# An antibody Fv against a YCII-related domain

A glutamate stands out at the end of a helix in this bacterial YCII-related domain-containing protein, its long, charged side chain flanked by a small alanine and a glycine. The antibody Fv described here was modelled against that surface. Every structure and binding outcome below was computed, and none was measured.

Target sequence: MFVVSLNYKVPLTEIDQLQAAHIEWLKACYAEGVFVASGPKKPRTGGIIIAQCPREILDARLAADPFAKAGAADYEVTEFLARMAAAGLDAFKEA

Starting Fv: VH: QVQLVQSGAEVKKPGASVKVSCKAFGYTSTPYAFHWVRQAPGQGLEWVGWILFDDGDTNYAQKFQGRVTMTRDTSISTAYMELSRLRSDDTAVYYCARLLTYRGRKMIWGQGTMVTVSS VL: DIQMTQSPSSVSASVGDRVTIACRASESDGAIFNWYQQRPGKAPQLLIYAGKNLASGVPSRFSGSGSGTDFTLTINSLQPEDFATYYCQQNYFGSYTFGGGTKLEIK

Predicted structure:
């Protein structure tokens, strides 16, 4: 699994102008099962995405983010092994 | 144990509408979409669209824009596809499919629903 | 508009043969390519995802390769259960397109 940390490089007014396109991109990634969860950071300096896919798929999806295409965010990717999960989340566990 | 069960075969006249259901049994809480795919007799596969089960958002193939509506009822774990203004070339088996887990890519398909459009 | 060209449309082969099926897309940037198998009278099943990754339960005699706009499915040492129709499929950022299919028939 991956944790993706987005850090905004532009003012929130520019982020807000891209938000609708970014949300459409997120929905496509949820539909194919690449993304598990996502949301804004507190404070709103960026966002977090939790993904379950091969790294090459993740990289292709992140490159297509409207924030990435506009140079509006930087992305940090951390891989981890989900060896433990809460009840009802066993589908995300990794050997 | 997880399975998708679709509604029964339908016979419709041109100009009518059809609504196909797809109910999930052996429920797992997955955030993934329900996809609808059709196959005309002797023909290839054609993607119709997807619906995100949690919030009801959809994406339709351009060919079906304006004629297809996908909905869901989360309380009974059921997705729906409605196709309006039916034509004879809408005669097909309509499948629903859902990704159960990403790891190893397990796709579960419904049994298919035959929709026949004839005068 | 993404177009998928799949070839051949049919192939005749014997058990034990090696078969290669080709798929070409009009666009490839950021797209994901998958392969499906459909046995007669059955729903399709995912075979290969993201060009080369075997889906759950798929035997190692199946392999995917390719890059850019050109992808191939290879079946080594055909078995009786492999006589089916094969579809390539592109996922272009939430929009999905199937190829026309390749029917693999027993010789």
């Amino acid at each position: 699994m991956f944790v993706v940390s987005l850090n905004y490089k532009v003012p929130l007014t520019e982020i807000d102008q891209l938000q609708a396109a970014h949300i459409e991109w997120l929905k496509a990634c949820y539909a194919e099962g690449v993304f598990v969860a996502s949301g804004p950071k507190k404070p709103r300096t960026g966002g977090i995405i939790i993904a379950q896919c091969p790294r090459e798929i993740l990289d292709a999806r992140l490159a297509a983010d409207p924030f990435a295409k506009a140079g509006a965010a930087d992305y940090e990717v951390t891989e981890f092994l989900a060896r433990m999960a809460a009840a009802g989340l066993d589908a995300f566990k990794e050997a | 144990q997880v399975q998708l069960v679709q509604s029964g075969a339908e016979v419709k006249k041109p100009g009518a509408s059809v609504k196909v259901s797809c109910k999930a049994f052996g429920y797992t809480s997955t955030p993934y979409a329900f996809h609808w795919v059709r196959q005309a007799p002797g023909q290839g596969l054609e993607w119709v669209g997807w619906i995100l089960f949690d919030d009801g958002d959809t994406n339709y193939a351009q060919k079906f824009q304006g004629r297809v509506t996908m909905t869901r009822d989360t309380s009974i774990s059921t997705a729906y596809m409605e196709l309006s203004r039916l034509r004879s070339d809408d005669t097909a088996v309509y499948y629903c499919a859902r990704l159960l887990t990403y790891r190893g890519r397990k796709m579960i398909w419904g049994q298919g629903t035959m929709v026949t459009v004839s005068s | 508009d993404i177009q998928m060209t799949q070839s051949p449309s049919s192939v005749s082969a014997s058990v034990g043969d090696r078969v290669t099926i080709a798929c070409r897309a009009s666009e490839s940037d950021g797209a994901i390519f998958n392969w499906y198998q459909q046995r007669p009278g059955k729903a399709p099943q995912l075979l290969i995802y993201a060009g080369k990754n075997l889906a759950s339960g798929v035997p190692s005699r199946f392999s995917g390769s390719g890059s850019g706009t050109d992808f191939t499915l290879t079946i080594n040492s055909l078995q009786p259960e492999d006589f089916a129709t094969y579809y390539c499929q592109q996922n272009y950022f939430g929009s999905y397109t199937f190829g026309g299919g390749t029917k693999l028939e027993i010789k």

Numbering is sequential along each chain. Binder residues are marked heavy or light, and unmarked residues belong to the target.

## Heavy CDR3 and the neighbouring loops

The first variant was heavy Thr101Pro + Tyr102Phe + Lys106Tyr. Heavy Tyr102 had rested on Gln52, Cys53 and Pro54, while the other two had no steady partner. The predicted hold on the target was stronger, and this became the current lead.

The pose shifted. Heavy Phe102 met Ala91 and Phe92 and hydrogen-bonded to Gln52 through its backbone, heavy Pro101 grazed Val36, and heavy Tyr106 stayed free. Losing the hydroxyl may have suited that nonpolar patch, though no substitution was tested alone.

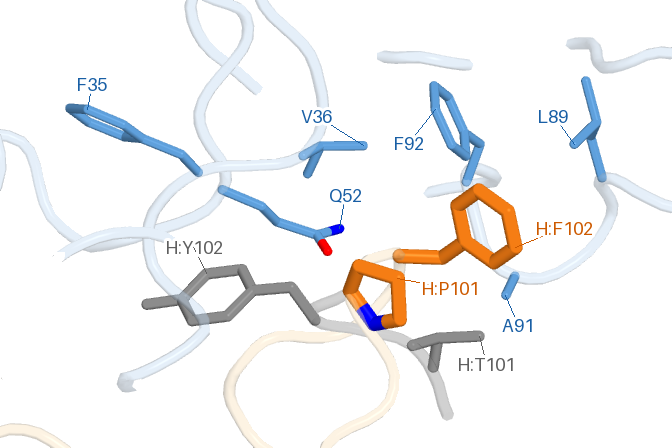
Heavy Tyr102Phe + Thr101Pro near Val36, Gln52, Ala91 and Phe92, the old binder overlaid on the new pose, with old side chains gray, new ones orange and target residues blue. Each close-up shows one of several predicted models, with close polar atoms joined by dashes; only those that persist from model to model count as bonds in the text.

Light Tyr49Met + Asn91Tyr + Phe93Glu replaced residues lying against Pro54, Glu32, and Arg61 and Ala64, respectively. The computed change in binding was a decrease. Light Tyr91 reached Glu32 and Arg61, but light Met49 and Glu93 found no lasting contact. A carboxylate was probably a poor cover for the methyl group of Ala64.

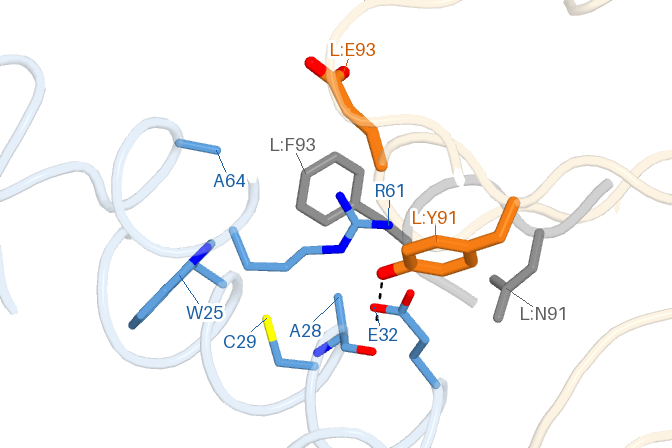
Light Asn91Tyr + Phe93Glu with Ala28, Glu32, Arg61 and Ala64.

Next came heavy Leu52Asp + Phe102Ile + light Phe93Lys. The leucine had covered Lys27 and Ala31, the heavy ring Ala91 and Phe92, and the light ring Arg61 and Ala64. Versus the current lead, this was predicted to be a far weaker binder. It could not be placed reliably, so its contacts are unknown, but charging two nonpolar contacts was a plausible cause.

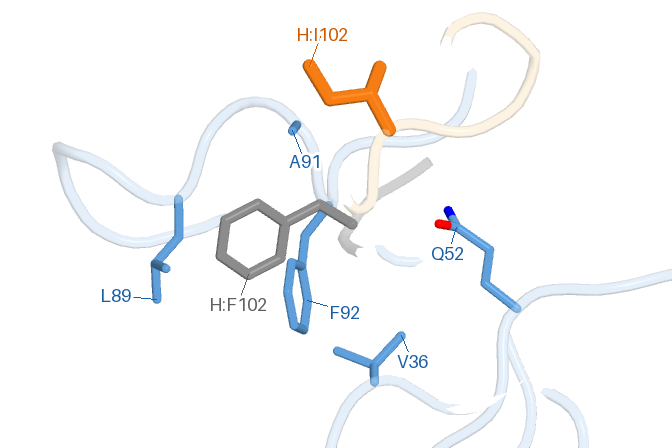
Heavy Phe102Ile overlaid on the earlier pose, near Gln52, Ala91 and Phe92.

In light Ile32Leu + Tyr49Ala + Asn53Tyr, the isoleucine had leaned on Ile57 and Arg61 and the tyrosine on Pro54, which the asparagine only brushed. Predicted binding was tentatively unchanged, and the lead stayed. Light Leu32 kept the same partners, while light Tyr53 took over Pro54 and hydrogen-bonded to Glu56. One ring may have stood in for the other.

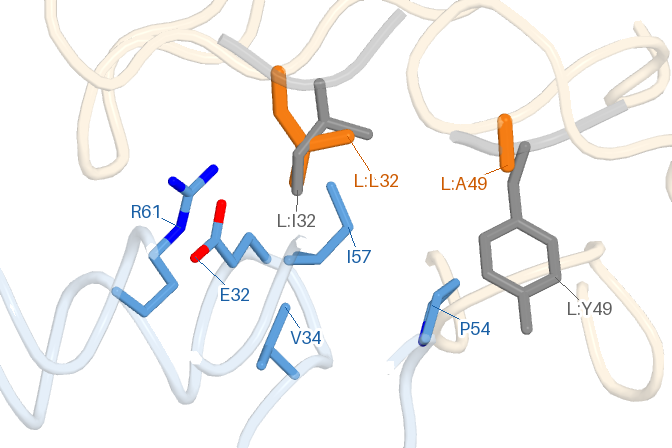
Light Ile32Leu + Tyr49Ala with Pro54, Ile57 and Arg61.

Heavy Ala33Met + Asp57Glu + Pro101Tyr + Arg103Glu altered, in order, a contact with Ala31, a salt bridge to Lys27, a glancing approach to Val36 and a backbone hydrogen bond to Gln52. Modelling suggested a large loss of affinity. No trustworthy pose emerged, so crowding by the larger methionine and tyrosine is only a guess.

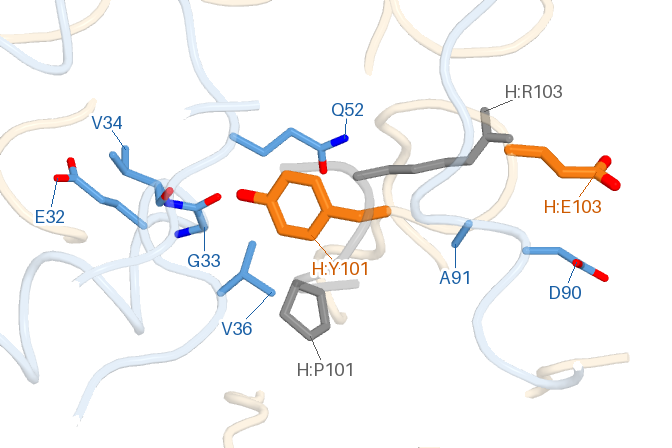
Heavy Pro101Tyr + Arg103Glu overlaid on the earlier pose, near Val36, Gln52 and Asp90.

## The loops around Glu32 and Arg61

Heavy Leu99Ala + light Phe93His + Gly94Asp + Tyr96Leu changed the leucine against Glu32, the ring against Arg61 and Ala64, and two residues skimming the helix around Ala28 and Ala31. The modelled hold was weaker. The pose moved, leaving light Leu96 detached and the other three in marginal contact. The loss of nonpolar bulk probably loosened the fit.

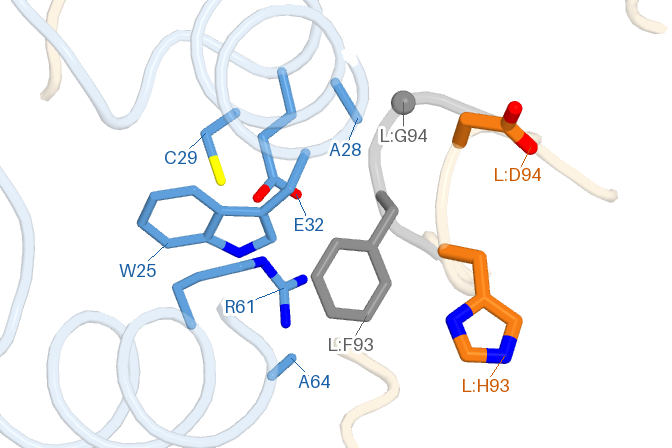
Light Phe93His + Gly94Asp with Ala28, Glu32, Arg61 and Ala64.

Heavy Arg103Thr + light Gly30Tyr + Phe93Leu replaced that same ring and two residues whose backbones bonded to Gln52 and Arg61, respectively. Computed binding showed essentially no change. Light Tyr30 kept the Arg61 bond and reached Ala64 and Lys69, but light Leu93 sat loosely and heavy Thr103 lost Gln52. Gains and losses may have cancelled, and the variant was set aside.

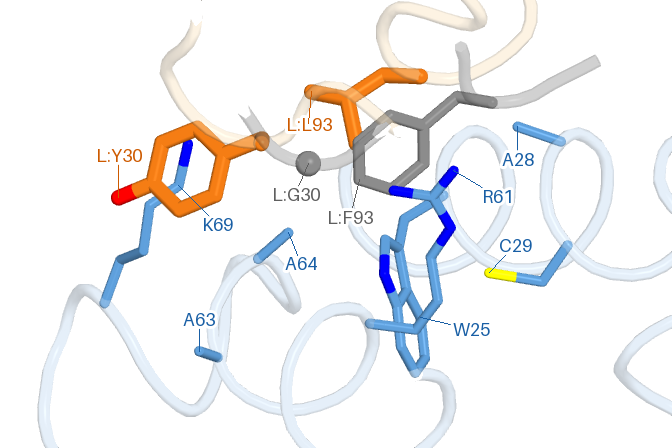
Light Phe93Leu + Gly30Tyr with Arg61, Ala64 and Lys69.

Heavy Asp57Ser + Pro101Ile + Arg103Val + light Gly30Asp revisited the Lys27 salt bridge, the proline near Val36 and both of those backbone bonds. Against the current lead, it was predicted to bind about equally well, and was not kept. Heavy Ser57 hydrogen-bonded to Lys27, heavy Ile101 settled on Val36, heavy Val103 grazed Gln52, and light Asp30 still held Arg61. This salt bridge seemed dispensable, perhaps because heavy Asp57 had also sat near the like charge of Glu24.

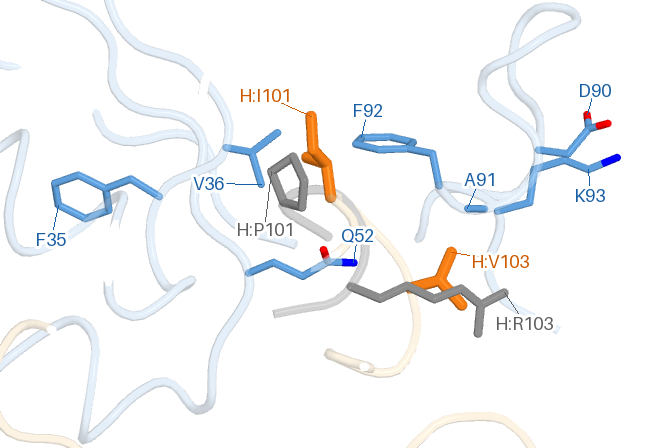
Heavy Arg103Val + Pro101Ile with Val36, Gln52 and Ala91.

In heavy Gly104Leu + light Gly30Asp + Asn53Ser, the heavy glycine had skimmed Gly33 and Gln52, the light glycine had bonded to Arg61, and the asparagine had brushed Pro54. Modelled binding appeared unchanged, so the lead stood. Heavy Leu104 lay against Gln52 and Cys53, light Asp30 added Ala60, and light Ser53 was free. Heavy Leu99 left Glu32 and light Ile32 left Arg61, possibly offsetting the gains.

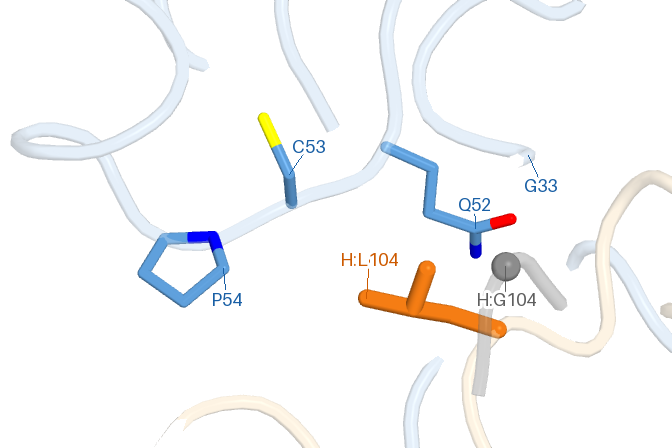
Heavy Gly104Leu with Gly33, Gln52, Cys53 and Pro54.

Heavy Trp50Leu + light Gly30Glu + Phe93Trp exchanged the indole over Ala31, the glycine bonded to Arg61 and the ring on Arg61 and Ala64. The models suggested a loss of affinity. Light Trp93 spread onto Trp25, Ala28 and Cys29, and light Glu30 kept the backbone bond. Heavy Leu50, however, lost the target, and heavy Ala33 and His35 both let go of Ala31. That loss probably outweighed the new light-chain packing.

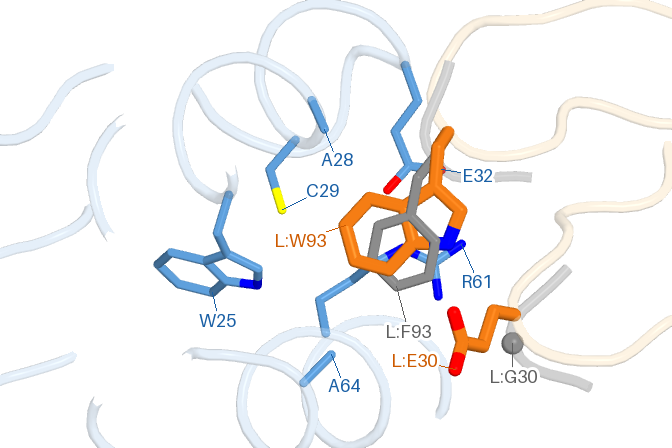
Light Phe93Trp + Gly30Glu with Trp25, Ala28, Cys29 and Arg61.

## The Gly33 loop and the edges of the site

Heavy Pro101Asn + light Asn53Tyr + Phe93Leu replaced two residues in faint contact, near Val36 and Pro54 respectively, and the ring on Arg61 and Ala64. The predicted hold was stronger, making this the current lead.

Heavy Asn101 lay against Gly33, light Tyr53 took Pro54 from light Tyr49, and light Leu93 only grazed Ala28 and Ala64. Light Lys52 gained a salt bridge to Glu56, and heavy Trp50 regained Lys27. Both light substitutions had appeared in neutral variants, which hints at the asparagine or the combination without isolating either.

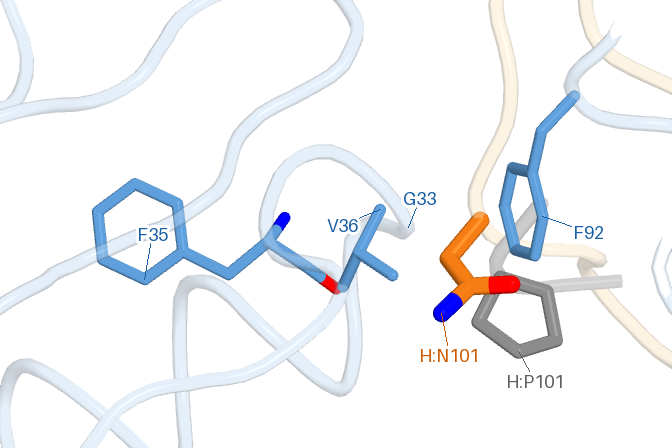
Heavy Pro101Asn with Gly33, Phe35, Val36 and Phe92.

Heavy Leu99Ile + Asn101Ser + Arg103Thr + light Gly30Lys changed the partners of Glu32, Gly33, Gln52 and Arg61, in that order. The computed effect on binding was negligible, and the lead remained. Heavy Ser101 hydrogen-bonded to Gln52, while the other three loosened or lost contact. New packing of heavy Leu100 against Ala91 and Phe92 may have compensated.

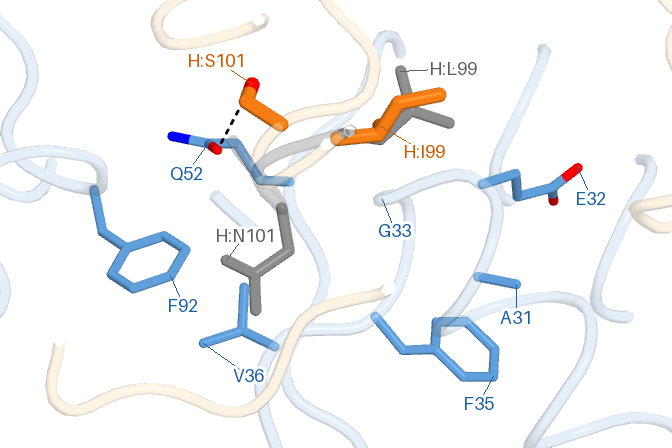
Heavy Asn101Ser + Leu99Ile with Glu32, Gly33 and Gln52.

In heavy Ser29Phe + Pro31Asn + Asp57Ser + light Tyr96Phe, the first two residues had been idle, the aspartate had paired with Lys27, and the tyrosine had brushed Ala31 and Glu32. Versus the current lead, this was predicted to be the stronger binder, and it took over.

Heavy Phe29 covered Gly88 and Leu89, with heavy Tyr27 joining it on Gly88. Heavy Asn31 grazed Tyr30, heavy Ser57 hydrogen-bonded to Lys27, and light Phe96 pressed against Glu32, which gained a bond from the light Leu93 backbone. Either the newly covered nonpolar loop or the closer fit around the glutamate could explain the gain.

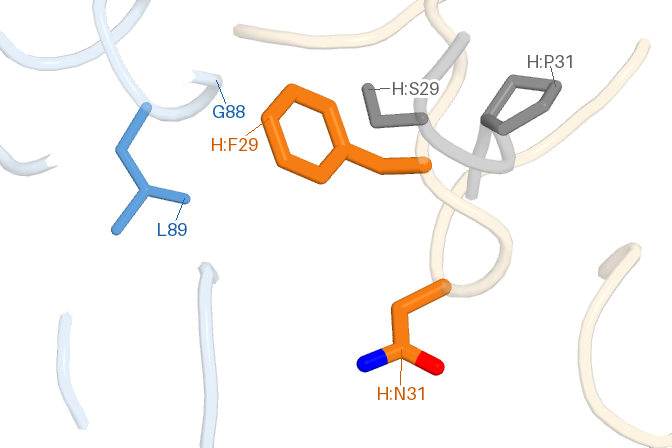
Heavy Ser29Phe + Pro31Asn with Gly88 and Leu89.

## Where the heavy and light loops meet

Heavy Ser57Phe + light Ile32Tyr + Asn91Ser + Phe96His replaced the serine bonded to Lys27, the isoleucine on Ile57 and Arg61, and two side chains flanking Glu32. Predicted binding was tentatively reduced. Heavy Phe57 lay on Glu24 and Lys27, and light Tyr32 and Ser91 both engaged Glu32, but light His96 lost contact. That gap may have been costly, as may the lost hydrogen bonds to Lys27 and from heavy Asn101 to Ala91.

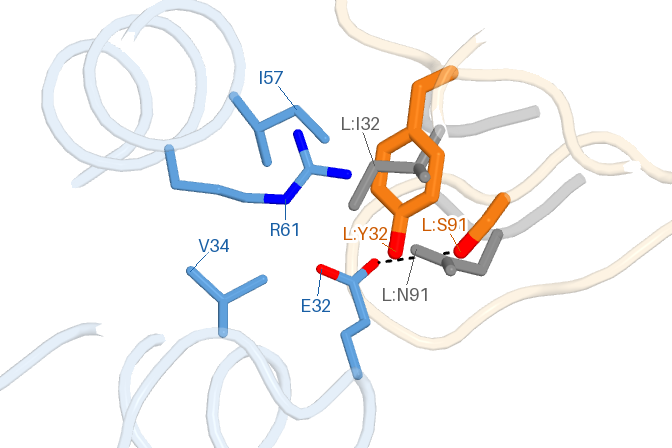
Light Ile32Tyr + Asn91Ser with Glu32, Val34, Ile57 and Arg61.

Heavy Leu99Ile + Arg105Gly + light Phe96Leu altered faint contacts with Glu32 and Lys93, along with the ring against Glu32. Modelling suggested that affinity fell. Heavy Ile99 reached Glu32, but heavy Gly105 and light Leu96 had no steady partner, and light Gly94 lost its backbone bond to the glutamate. Leucine probably lacked the ring's reach, though glycine may also have made the heavy loop too flexible.

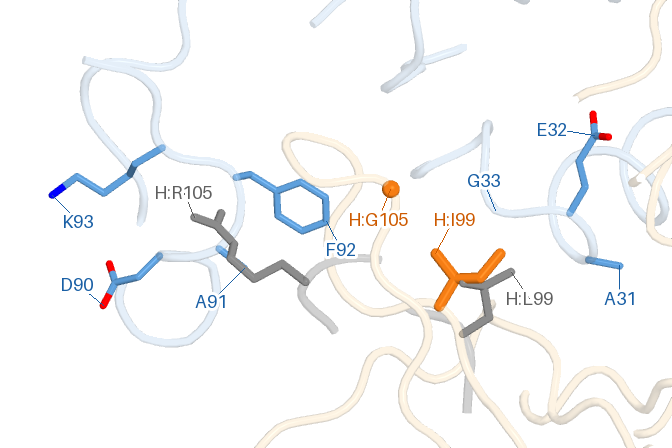
Heavy Leu99Ile + Arg105Gly with Glu32, Gly33 and Lys93.

In heavy Tyr27Thr + Arg105Trp + light Gly30Trp, the old residues had covered Gly88, skimmed Lys93 and bonded to Arg61. The predicted hold was unchanged, and the lead was retained. Heavy Trp105 found Val34 and Cys53, and light Trp30 added Ala60, Ala63 and Ala64, while heavy Thr27 eased off Gly88. The contacts do not clearly explain why so much added packing brought no gain.

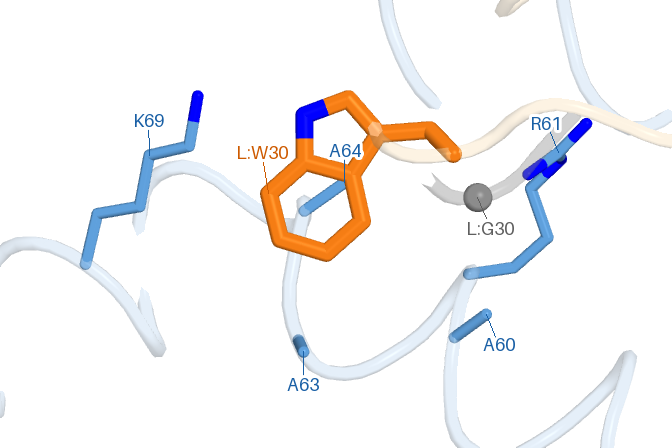
Light Gly30Trp with Ala60, Arg61, Ala63 and Ala64.

Heavy Asn101Ser + Phe102Leu + Tyr106Leu + light Tyr92Asp followed. The asparagine had bonded to Gln52 and Ala91, the phenylalanine by now lay on Val34, Cys53, Pro54 and Ile57, and the tyrosines had covered Ala91 and grazed Glu32. Computed binding stayed level, leaving the lead in place. Heavy Ser101 kept the Ala91 bond, heavy Leu102 fitted against Gly33, Val34 and Gln52, heavy Leu106 disengaged, and light Asp92 remained marginal. Smaller residues of similar character apparently sufficed at heavy 101 and 102.

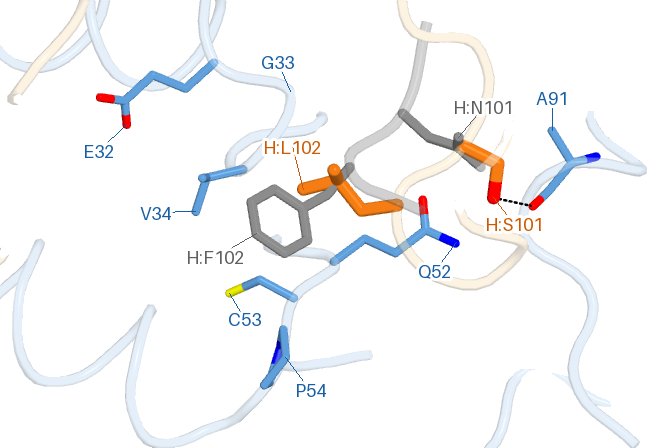
Heavy Phe102Leu + Asn101Ser with Gly33, Val34, Gln52 and Ala91.

Heavy Leu52Val + Leu99Thr + light Leu93Ile + Gly94Leu changed the leucine spanning Lys27, Tyr30 and Ala31, another brushing Glu32, and two residues whose backbones bonded to Glu32. Versus the current lead, this was predicted to be much the weaker binder. Both backbone bonds vanished, and light Phe96 left the glutamate. Light Leu94 met Ala28, but the other new residues made only slight contact. Replacing glycine beside a β-branched residue may have distorted the light loop, while valine seemed too short to span the helix.

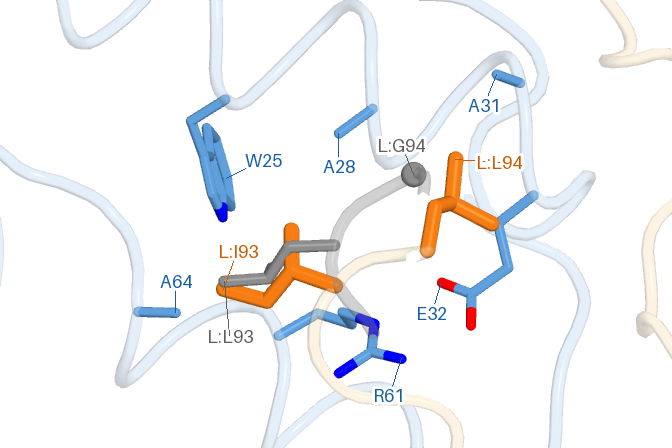
Light Leu93Ile + Gly94Leu with Ala28, Glu32, Arg61 and Ala64.

## The interface as a whole

The best design came from the heavy Ser29Phe + Pro31Asn + Asp57Ser + light Tyr96Phe variant. It also carried heavy Thr101Asn + Tyr102Phe + Lys106Tyr and light Asn53Tyr + Phe93Leu from earlier leads. It was predicted to bind far better than the starting Fv, with moderate confidence in the modelled interface.

Final Fv: VH: QVQLVQSGAEVKKPGASVKVSCKAFGYTFTNYAFHWVRQAPGQGLEWVGWILFDDGSTNYAQKFQGRVTMTRDTSISTAYMELSRLRSDDTAVYYCARLLNFRGRYMIWGQGTMVTVSS VL: DIQMTQSPSSVSASVGDRVTIACRASESDGAIFNWYQQRPGKAPQLLIYAGKYLASGVPSRFSGSGSGTDFTLTINSLQPEDFATYYCQQNYLGSFTFGGGTKLEIK

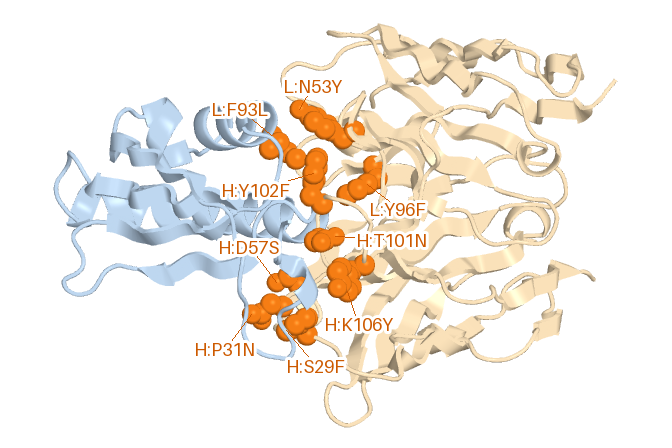
The whole final complex, with the target pale blue, the binder pale orange and side chains that differ from the start as orange spheres.

Because substitutions came in groups, the preferences at each position are inferences. The predictions favor enclosing Glu32 with light CDR3, using backbone hydrogen bonds from light Leu93 and Gly94, with light Asn91 and Phe96 alongside. They also favor broad nonpolar side chains, heavy Trp50 and Leu52, over Lys27 and Ala31. A small polar residue suffices at heavy 57, with heavy Asp55 supplying a salt bridge to Lys27.

Around that core, the models favor a small hydrogen-bonding residue at heavy 101, phenylalanine or leucine at heavy 102, and an aliphatic side chain at light 32 against Ile57 and Arg61. Aromatic rings suit heavy 29, over Gly88 and Leu89, and light 53, over Pro54. Light 30 holds Arg61 through its backbone and accepts varied side chains without evident benefit.

The predictions argue against shortening heavy 50 or 52, putting charge at heavy 52 or light 93, replacing light Gly94, or using leucine or histidine at light 96. Extra packing at the rim is not expected to make up for losing the grip on Ala31 and Glu32.